# Computed edits to a minibinder against metalloproteinase inhibitor 2

The target is metalloproteinase inhibitor 2 from *Austrofundulus limnaeus*, a member of a family known for blocking matrix metalloproteinases. The site poses a mixed chemical problem. On one side lies a strand surface with Ile19, His35, Ile37 and the broad indole of Trp64. On the other, a loop running into a helix presents Trp90, Asp91, Glu92, Leu93, Asp95, Leu98 and Asn99, with the positive Arg89 nearby. A binder must cover greasy, aromatic surface and also satisfy acidic and polar groups.

Target sequence: MSSLEDLCNSEAVISVSVIGKKEVDNGAMIKYSVHAIQVYKGPVGGIDAVYSPLGCAVDLQADWTQYVITGGLEADGTVHITSCNFIKRWDELSDDELNLLKNYQNSCK

The binder is a 73-residue minibinder: an N-terminal loop, then two helices.

Starting binder sequence, the first reference: QPNQLQKLTDEEIKEGIKPINRLIRKAQRQQQQQGQQGQQGRRRQEYLETLQQRKQELRRIRQQRRRRQRRRQ

Folding the sequences together gives this model.
Amino acid sequence: MSSLEDLCNSEAVISVSVIGKKEVDNGAMIKYSVHAIQVYKGPVGGIDAVYSPLGCAVDLQADWTQYVITGGLEADGTVHITSCNFIKRWDELSDDELNLLKNYQNSCK
Amino acid sequence: QPNQLQKLTDEEIKEGIKPINRLIRKAQRQQQQQGQQGQQGRRRQEYLETLQQRKQELRRIRQQRRRRQRRRQ
């Protein structure tokens, strides 16, 4: 699946700083506390956490590192991510990835 | 985009400065190694400025909260 298809198909496309990490839901999930920097797609003003299943290969650093993340929205509005999502440190984005992030919505479907 | 850091707990505010200083140092090294030209150079400069602003805002919030605590004593 191309990076364009990943962005177009994701319900959330966001840039966040990751400030906390804890197990929740009796150890079934990891909750990453985040501070949203940019919401390219998803709920405006409502993102303060993202969730991943425990044992998934997602491992965000809870040290204020900024990431660009894609994810799904659950019925309750929470953002959920797996290792299949786009997850990359902001300072490691290529020029092509930056351009895609800014412009992908023009090319969806 | 400026972000509202006021929702963070006292612990998150207090513990945020050291990691942000590490990120600032890393960003400064990347800027020196890779230069400031082009889209990547502008992105690195903007990122560094954002980190510095975030650090200053955390310090401001912490100072404001400390003043409120002292008034209540």

All structures and outcomes here, binding included, are computed by a structure prediction model; no assay has measured them.

In the starting model, binder residues Leu5, Leu8, Pro19, Ile20, Leu23 and Leu58 gather around target Trp64. Helix 2 lays Gln39, Gln40, Arg43 and Tyr47 along the target's acidic loop and helix.

## 1. Asn3Leu/Gln39Lys

Binder Asn3, in the loop, only grazes target His35. Gln39, on helix 2, hydrogen-bonds to the backbone of target Asp95 and to Asn99, and rests on Leu98. The double edit ranks worse than the reference, which stays in place. The model gives no reliable placement for the variant, so its new contacts cannot be read. One possible reason is that a charged lysine does not reproduce the amide's hydrogen bonds, but the two edits are not separated.

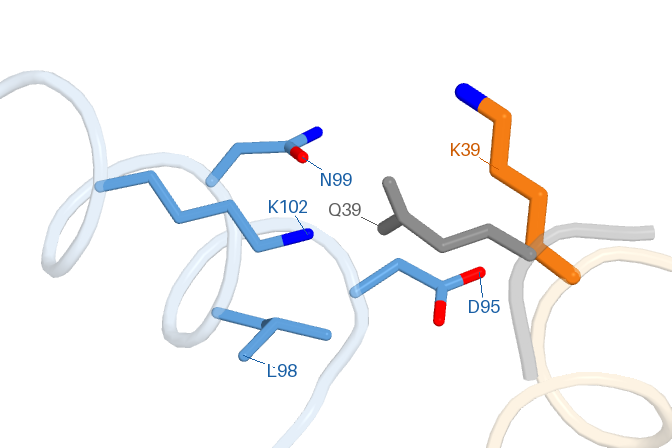
Gln39Lys, with the old side chain in gray, the new one in orange and target residues Asp95, Leu98, Asn99 and Lys102 in blue. Here and below, any dashes link polar atoms that lie close in one sampled model; the text follows the consensus of the predictions, so the two can differ.

## 2. Leu23Ile/Arg43Met

Leu23, on helix 1, sits against target Trp64. Arg43, on helix 2, lies along Trp90, Asp91 and Leu98 and hydrogen-bonds to the backbone of Trp90. With both changed, predicted binding is much weaker, and the reference is kept. No trustworthy interface emerges for the variant. Methionine has neither arginine's charge nor its hydrogen-bonding groups, a likely handicap beside Asp91, though the isoleucine may share the blame.

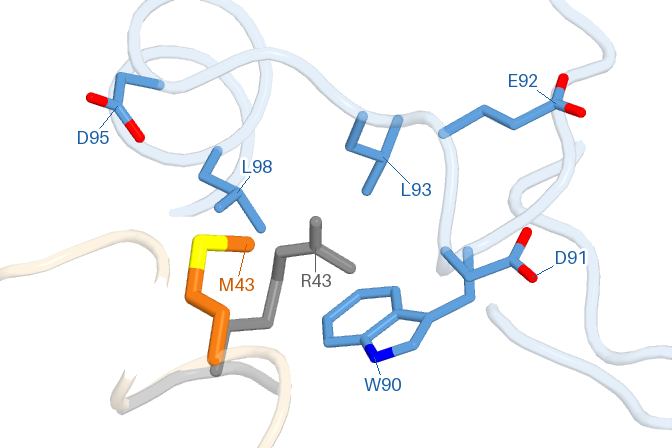
Arg43Met laid onto the earlier design's pose, with target residues Trp90, Asp91, Glu92, Leu93, Asp95 and Leu98.

## 3. Gly16Tyr/Gln30Ala

Both old residues, on helix 1, sit at the margins: Gly16 lightly meets target Trp64, and Gln30 does the same with Asp91. The pair ranks far worse, leaving the reference unchanged. The variant's pose is too uncertain to yield contacts. Tyrosine is much bulkier than glycine, so crowding near Trp64 is a plausible cause, but the pairing leaves this open.

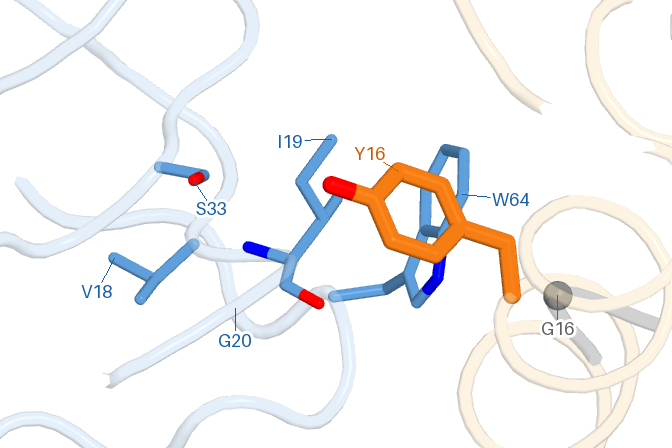
Gly16Tyr laid onto the earlier design's pose, with target residues Val18, Ile19, Gly20, Ser33 and Trp64.

## 4. Pro19Ser

Pro19, on helix 1, packs against target Asp63 and Trp64. Replacing it with serine leaves the ranking about the same, and the reference is not replaced. Ser19 still meets both residues. Elsewhere, binder Arg43 gains a hydrogen bond to the backbone of Leu93, while Leu8 loses its packing on Ile19. The small serine seems able to fill this spot adequately.

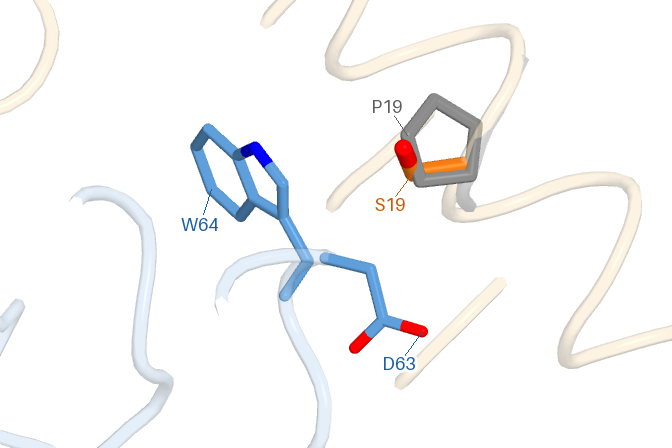
Pro19Ser, with target residues Asp63 and Trp64.

## 5. Lys26Arg

Lys26, on helix 1, forms a salt bridge with target Asp91, although it also lies near the like-charged Arg89. The arginine variant ranks better and becomes the new reference. Arg26 keeps the salt bridge to Asp91 and adds one to Glu92, still close to Arg89. The second acidic partner probably accounts for the stronger predicted binding.

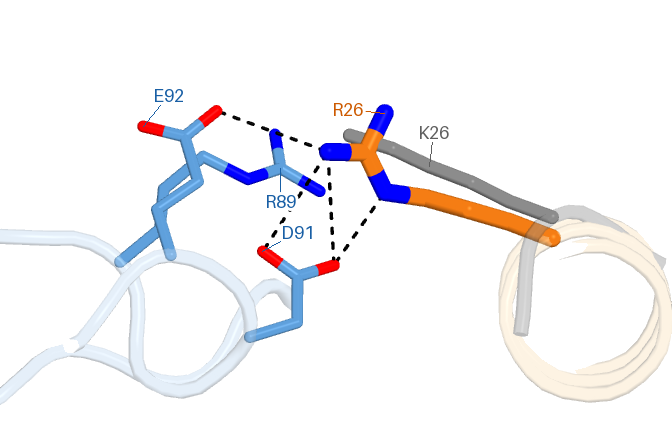
Lys26Arg, with target residues Arg89, Asp91 and Glu92.

## 6. Gly16Ile/Arg54Leu

Gly16 again lies at the edge of target Trp64. Arg54, on helix 2, hydrogen-bonds to Ser17 and packs on Trp64. Together the edits make predicted binding much weaker, so the reference carrying Arg26 stands. The variant has no dependable pose. Added bulk at position 16 or the lost polar group at position 54 could be responsible, and this trial cannot tell them apart.

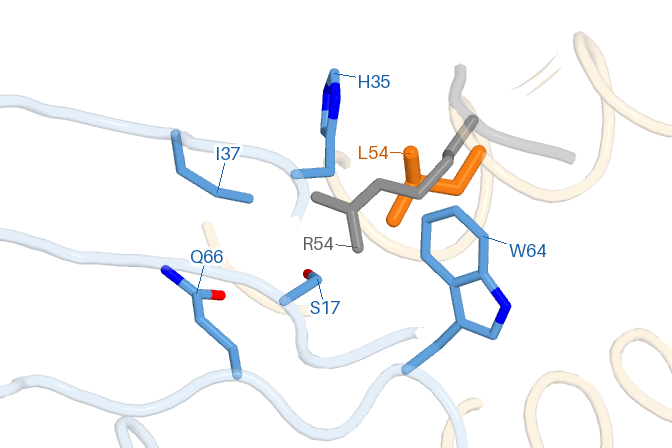
Arg54Leu, with target residues Ser17, His35, Ile37, Trp64 and Gln66.

## 7. Gln40Leu

Gln40, on helix 2, hydrogen-bonds to the backbone of target Leu93 and to Asp95, which it also packs against. The leucine variant ranks worse; the reference remains. Leu40 merely touches Asp95, and neighboring Gln39 loses its packing on Leu98 and its hydrogen bonds to Asn99 and Lys102. A greasy side chain cannot replace the amide's hydrogen bonds, which likely explains the loss.

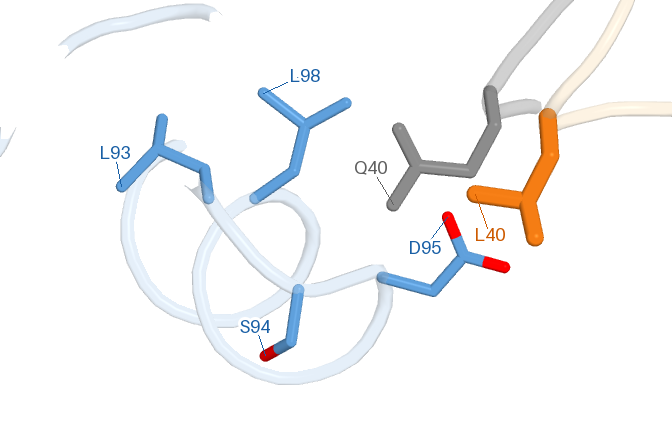
Gln40Leu, with target residues Leu93, Ser94, Asp95 and Leu98.

## 8. Leu8Tyr/Arg43Gln

Leu8, in the N-terminal loop, packs on target Ile19 and Trp64. Arg43 lies on Trp90, Asp91 and Leu98 and hydrogen-bonds to the backbones of Trp90 and Asp91. This double edit ranks far worse and is not carried forward. The prediction offers no firm contacts for it. Glutamine is shorter than arginine and uncharged, which may matter beside Asp91, but the larger Tyr8 is an equally open explanation.

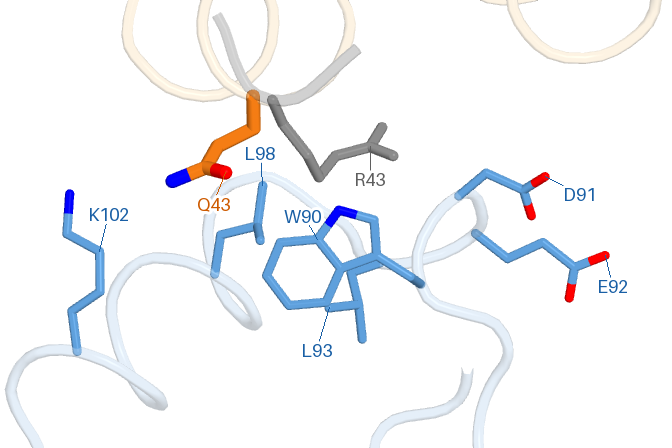
Arg43Gln, with target residues Trp90, Asp91, Glu92, Leu93, Leu98 and Lys102.

## 9. Lys7Arg

Lys7, in the loop, makes a salt bridge with target Asp48, away from the main site. With arginine, the ranking hardly moves, and the reference holds. Arg7 comes near Asp48 but no longer forms the salt bridge. That its loss costs so little suggests this outlying contact contributes little to predicted binding.

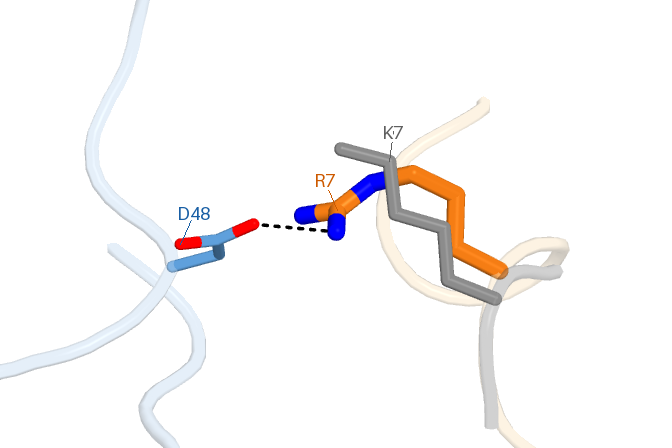
Lys7Arg, with target residue Asp48.

## 10. Gln40Lys/Arg65Asn

Gln40 holds the backbone of target Leu93 and the side chain of Asp95, while Arg65, far along helix 2, has no steady target contact. Predicted binding is much weaker with both edits, and the reference stays. No confident interface is available to compare. Since Arg65 has no clear role at the interface, the change at position 40 is the likelier cause, although lysine's charge might have been expected to suit Asp95.

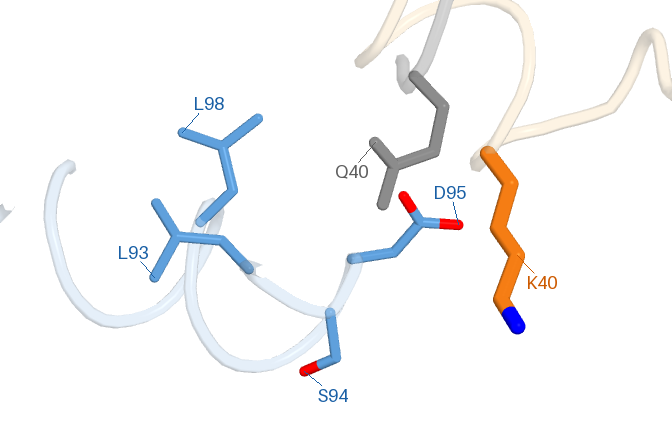
Gln40Lys, with target residues Leu93, Ser94, Asp95 and Leu98.

## 11. Gln40Val

The same glutamine, with its hydrogen bonds to the Leu93 backbone and Asp95, is exchanged alone for valine. The variant ranks worse and is dropped. Val40 has only slight contact with Asp95. Binder Glu12 gains packing on Ile19 and Arg43 a hydrogen bond to the Leu93 backbone, but Arg43 leaves Asp91, Tyr47 leaves Gln66, and Gln39 loses its bond to Lys102. The missing amide again offers the simplest reason.

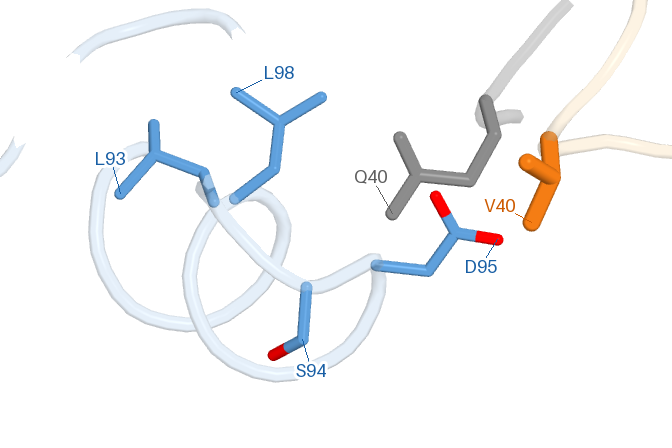
Gln40Val, with target residues Leu93, Ser94, Asp95 and Leu98.

## 12. Arg26Lys/Tyr47Asp

Arg26 bridges target Asp91 and Glu92. Tyr47, on helix 2, packs on Gln66, Trp90 and Asp91. Changing both ranks worse than the reference, which is retained. Lys26 keeps only the salt bridge to Asp91, and Asp47 swaps aromatic packing for a hydrogen bond to Trp90. Gln39 and Gln40 also lose contacts, while Arg43 gains a bond to the Leu93 backbone. The lost Glu92 bridge fits the earlier gain from arginine, but Asp47 also puts negative charge near Asp91.

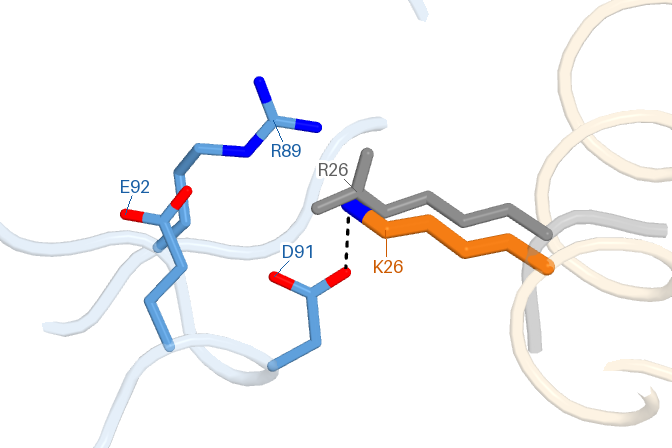
Arg26Lys, with target residues Arg89, Asp91 and Glu92.

## 13. Gln1Ser/Arg54Leu

Gln1, at the start of the loop, just reaches target His35. Arg54 hydrogen-bonds to Ser17 and packs on Trp64. The pair ranks far better, with much stronger predicted binding, and becomes the new reference. Ser1 has no steady contact; Leu54 gives up the Ser17 bond but still packs on Trp64, and binder Thr50 now packs on Ile37. Leucine, uncharged and greasy, probably suits this surface better than arginine, though Gln1Ser was not tested apart.

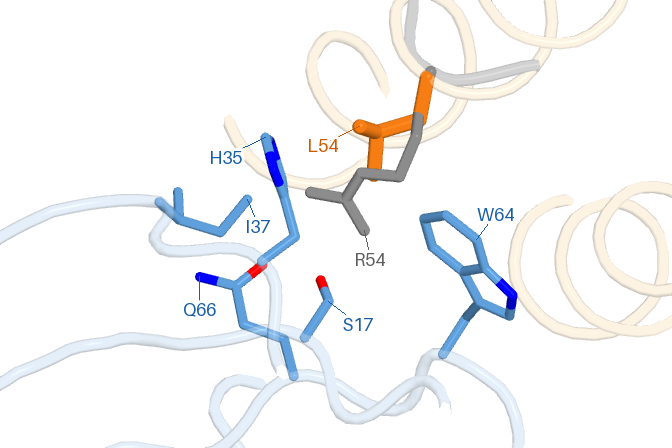
Arg54Leu, with target residues Ser17, His35, Ile37, Trp64 and Gln66.

## 14. Glu46Gln

Glu46, on helix 2, makes slight contact with target Trp90. Neutralizing it to glutamine leaves predicted binding about the same, and the reference is not replaced. Gln46 has no lasting contact, and Arg26 loses its salt bridge to Glu92. The side chain at position 46 appears to matter little; why the lost bridge costs nothing visible is not clear from the contacts.

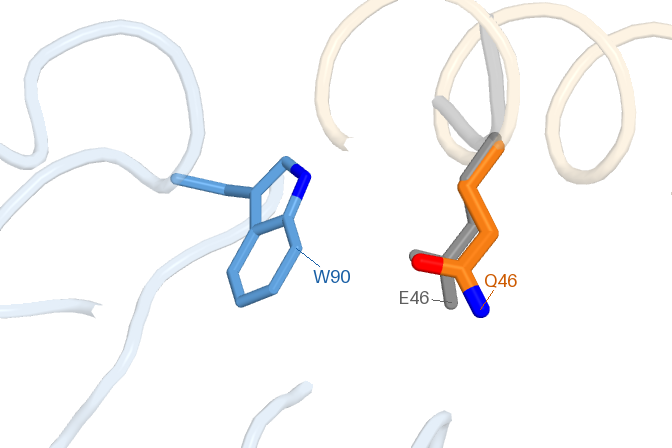
Glu46Gln, with target residue Trp90.

## 15. Gln4His/Leu23Thr

Gln4, in the loop, packs on target His35, and Leu23 packs on Trp64. The combination ranks far worse, and the reference is unchanged. The model does not settle on a pose. Threonine is smaller and more polar than leucine, so weaker cover of Trp64 is a reasonable suspicion, with His4 not excluded.

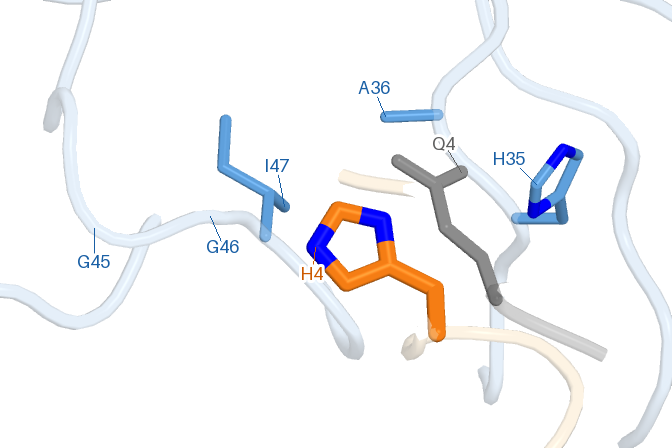
Gln4His, with target residues His35, Ala36, Gly45, Gly46 and Ile47.

## 16. Gln40Ala

Gln40, still bonded to the Leu93 backbone and Asp95, is cut back to alanine as a single edit. Predicted binding becomes much weaker; the reference stays. Ala40 grazes Asp95 and makes no hydrogen bond. Gln39 also loses its bond to the Asp95 backbone and its packing on Leu98, and Arg43 no longer packs on Trp90. Losing both the amide and its bulk likely loosens this stretch.

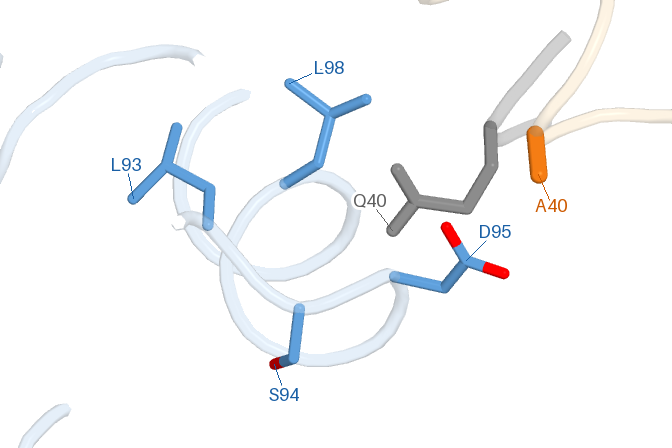
Gln40Ala, with target residues Leu93, Ser94, Asp95 and Leu98.

## 17. Leu8Pro/Arg43Gln

Leu8 covers target Ile19 and Trp64. Arg43 packs on Trp90, Asp91 and Leu98 and hydrogen-bonds to the Asp91 backbone. The double edit ranks far worse and goes no further. Its interface cannot be read with confidence. Proline offers less greasy surface than leucine, and glutamine lacks arginine's charge; either could contribute.

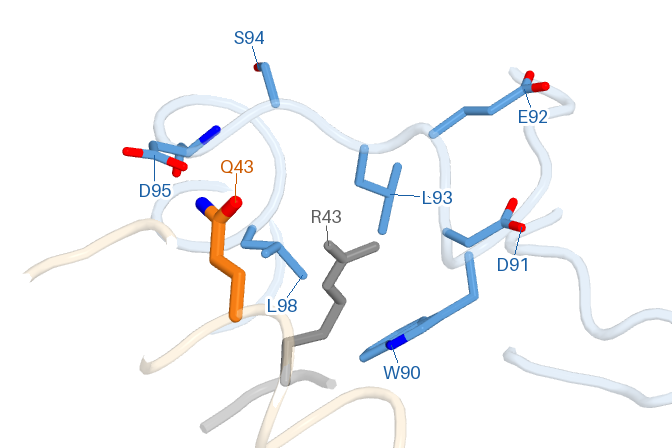
Arg43Gln, with target residues Trp90, Asp91, Glu92, Leu93, Ser94, Asp95 and Leu98.

## 18. Gln40Asn/Arg43Lys

Gln40 bonds to the Leu93 backbone and Asp95; Arg43 spans Trp90, Asp91 and Leu98, with a bond to the Asp91 backbone. Even these conservative swaps, made together, rank far worse, so the reference is kept. Asn40 packs on Asp95 without hydrogen bonds. Lys43 still meets Trp90 and Leu98 and bonds to the Leu93 backbone, but loses Asp91. Pro19 leaves Trp64, and Gln39 loses the Asp95 backbone. Asparagine's shorter reach is a likely factor.

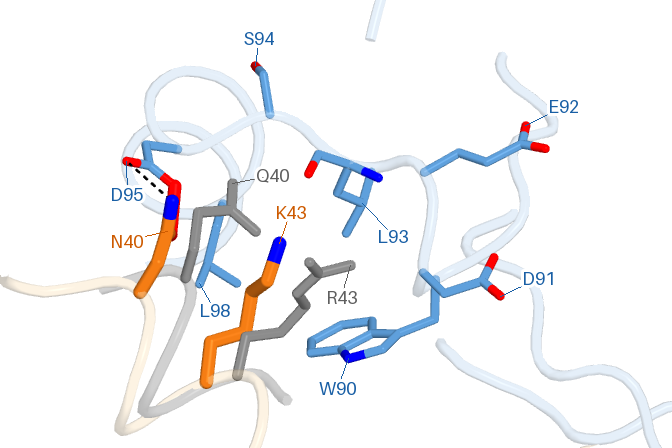
Gln40Asn and Arg43Lys, with target residues Trp90, Asp91, Glu92, Leu93, Ser94, Asp95 and Leu98.

## The best design

The reference from trial 13 remains the best overall. It differs from the start by Gln1Ser, Lys26Arg and Arg54Leu, ranks far better, and has a confidently predicted interface.

Final binder sequence: SPNQLQKLTDEEIKEGIKPINRLIRRAQRQQQQQGQQGQQGRRRQEYLETLQQLKQELRRIRQQRRRRQRRRQ

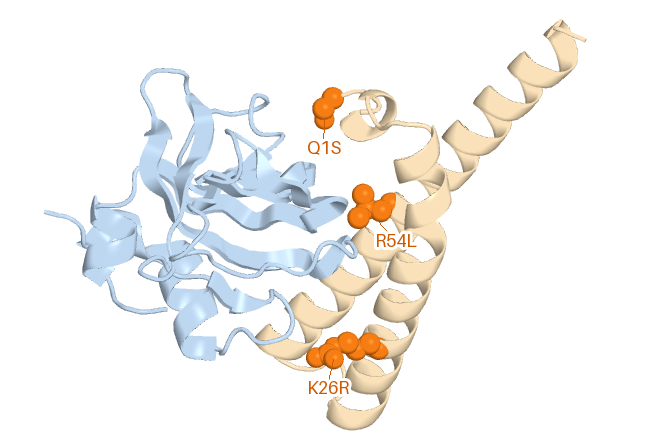
The whole final complex, target in pale blue and binder in pale orange, with side chains that differ from the start as orange spheres.

## What this target wants from a binder

The predictions favor a greasy cluster over target Trp64, built from binder Leu5, Leu8, Ile20, Leu23, Leu54 and Leu58. Leucine at position 54 appears in the largest gain, but also in a failure beside Gly16Ile, so its benefit depends on context and is not isolated. Edits at Leu8 and Leu23 always came with another change and always ranked far worse, which makes keeping them prudent rather than proven. The same caution applies to Gly16, where both larger residues failed in company.

Position 40 carries the clearest lesson. Leucine, valine and alanine each rank worse alone, and lysine and asparagine fail in pairs. The predictions favor glutamine, whose amide bonds to the Leu93 backbone and Asp95. Next to it, Gln39 serves Asp95, Leu98 and Asn99, and its one replacement, also paired, ranks worse.

Facing the acidic loop, arginine is favored at position 26, where it can reach both Asp91 and Glu92. Arginine also looks best kept at position 43, against Trp90, Asp91 and Leu98, since methionine, glutamine and lysine all fail there, though never alone. Tyr47 adds aromatic packing on Trp90, and its single, paired replacement by aspartate gives no reason to put negative charge there.

Positions 7, 19 and 46 tolerate the changes tried and offer room for other needs. What the predictions advise against is trading the amide at position 40 for a greasy or shorter side chain, and, more tentatively, thinning the cover over Trp64 or removing positive charge opposite Asp91.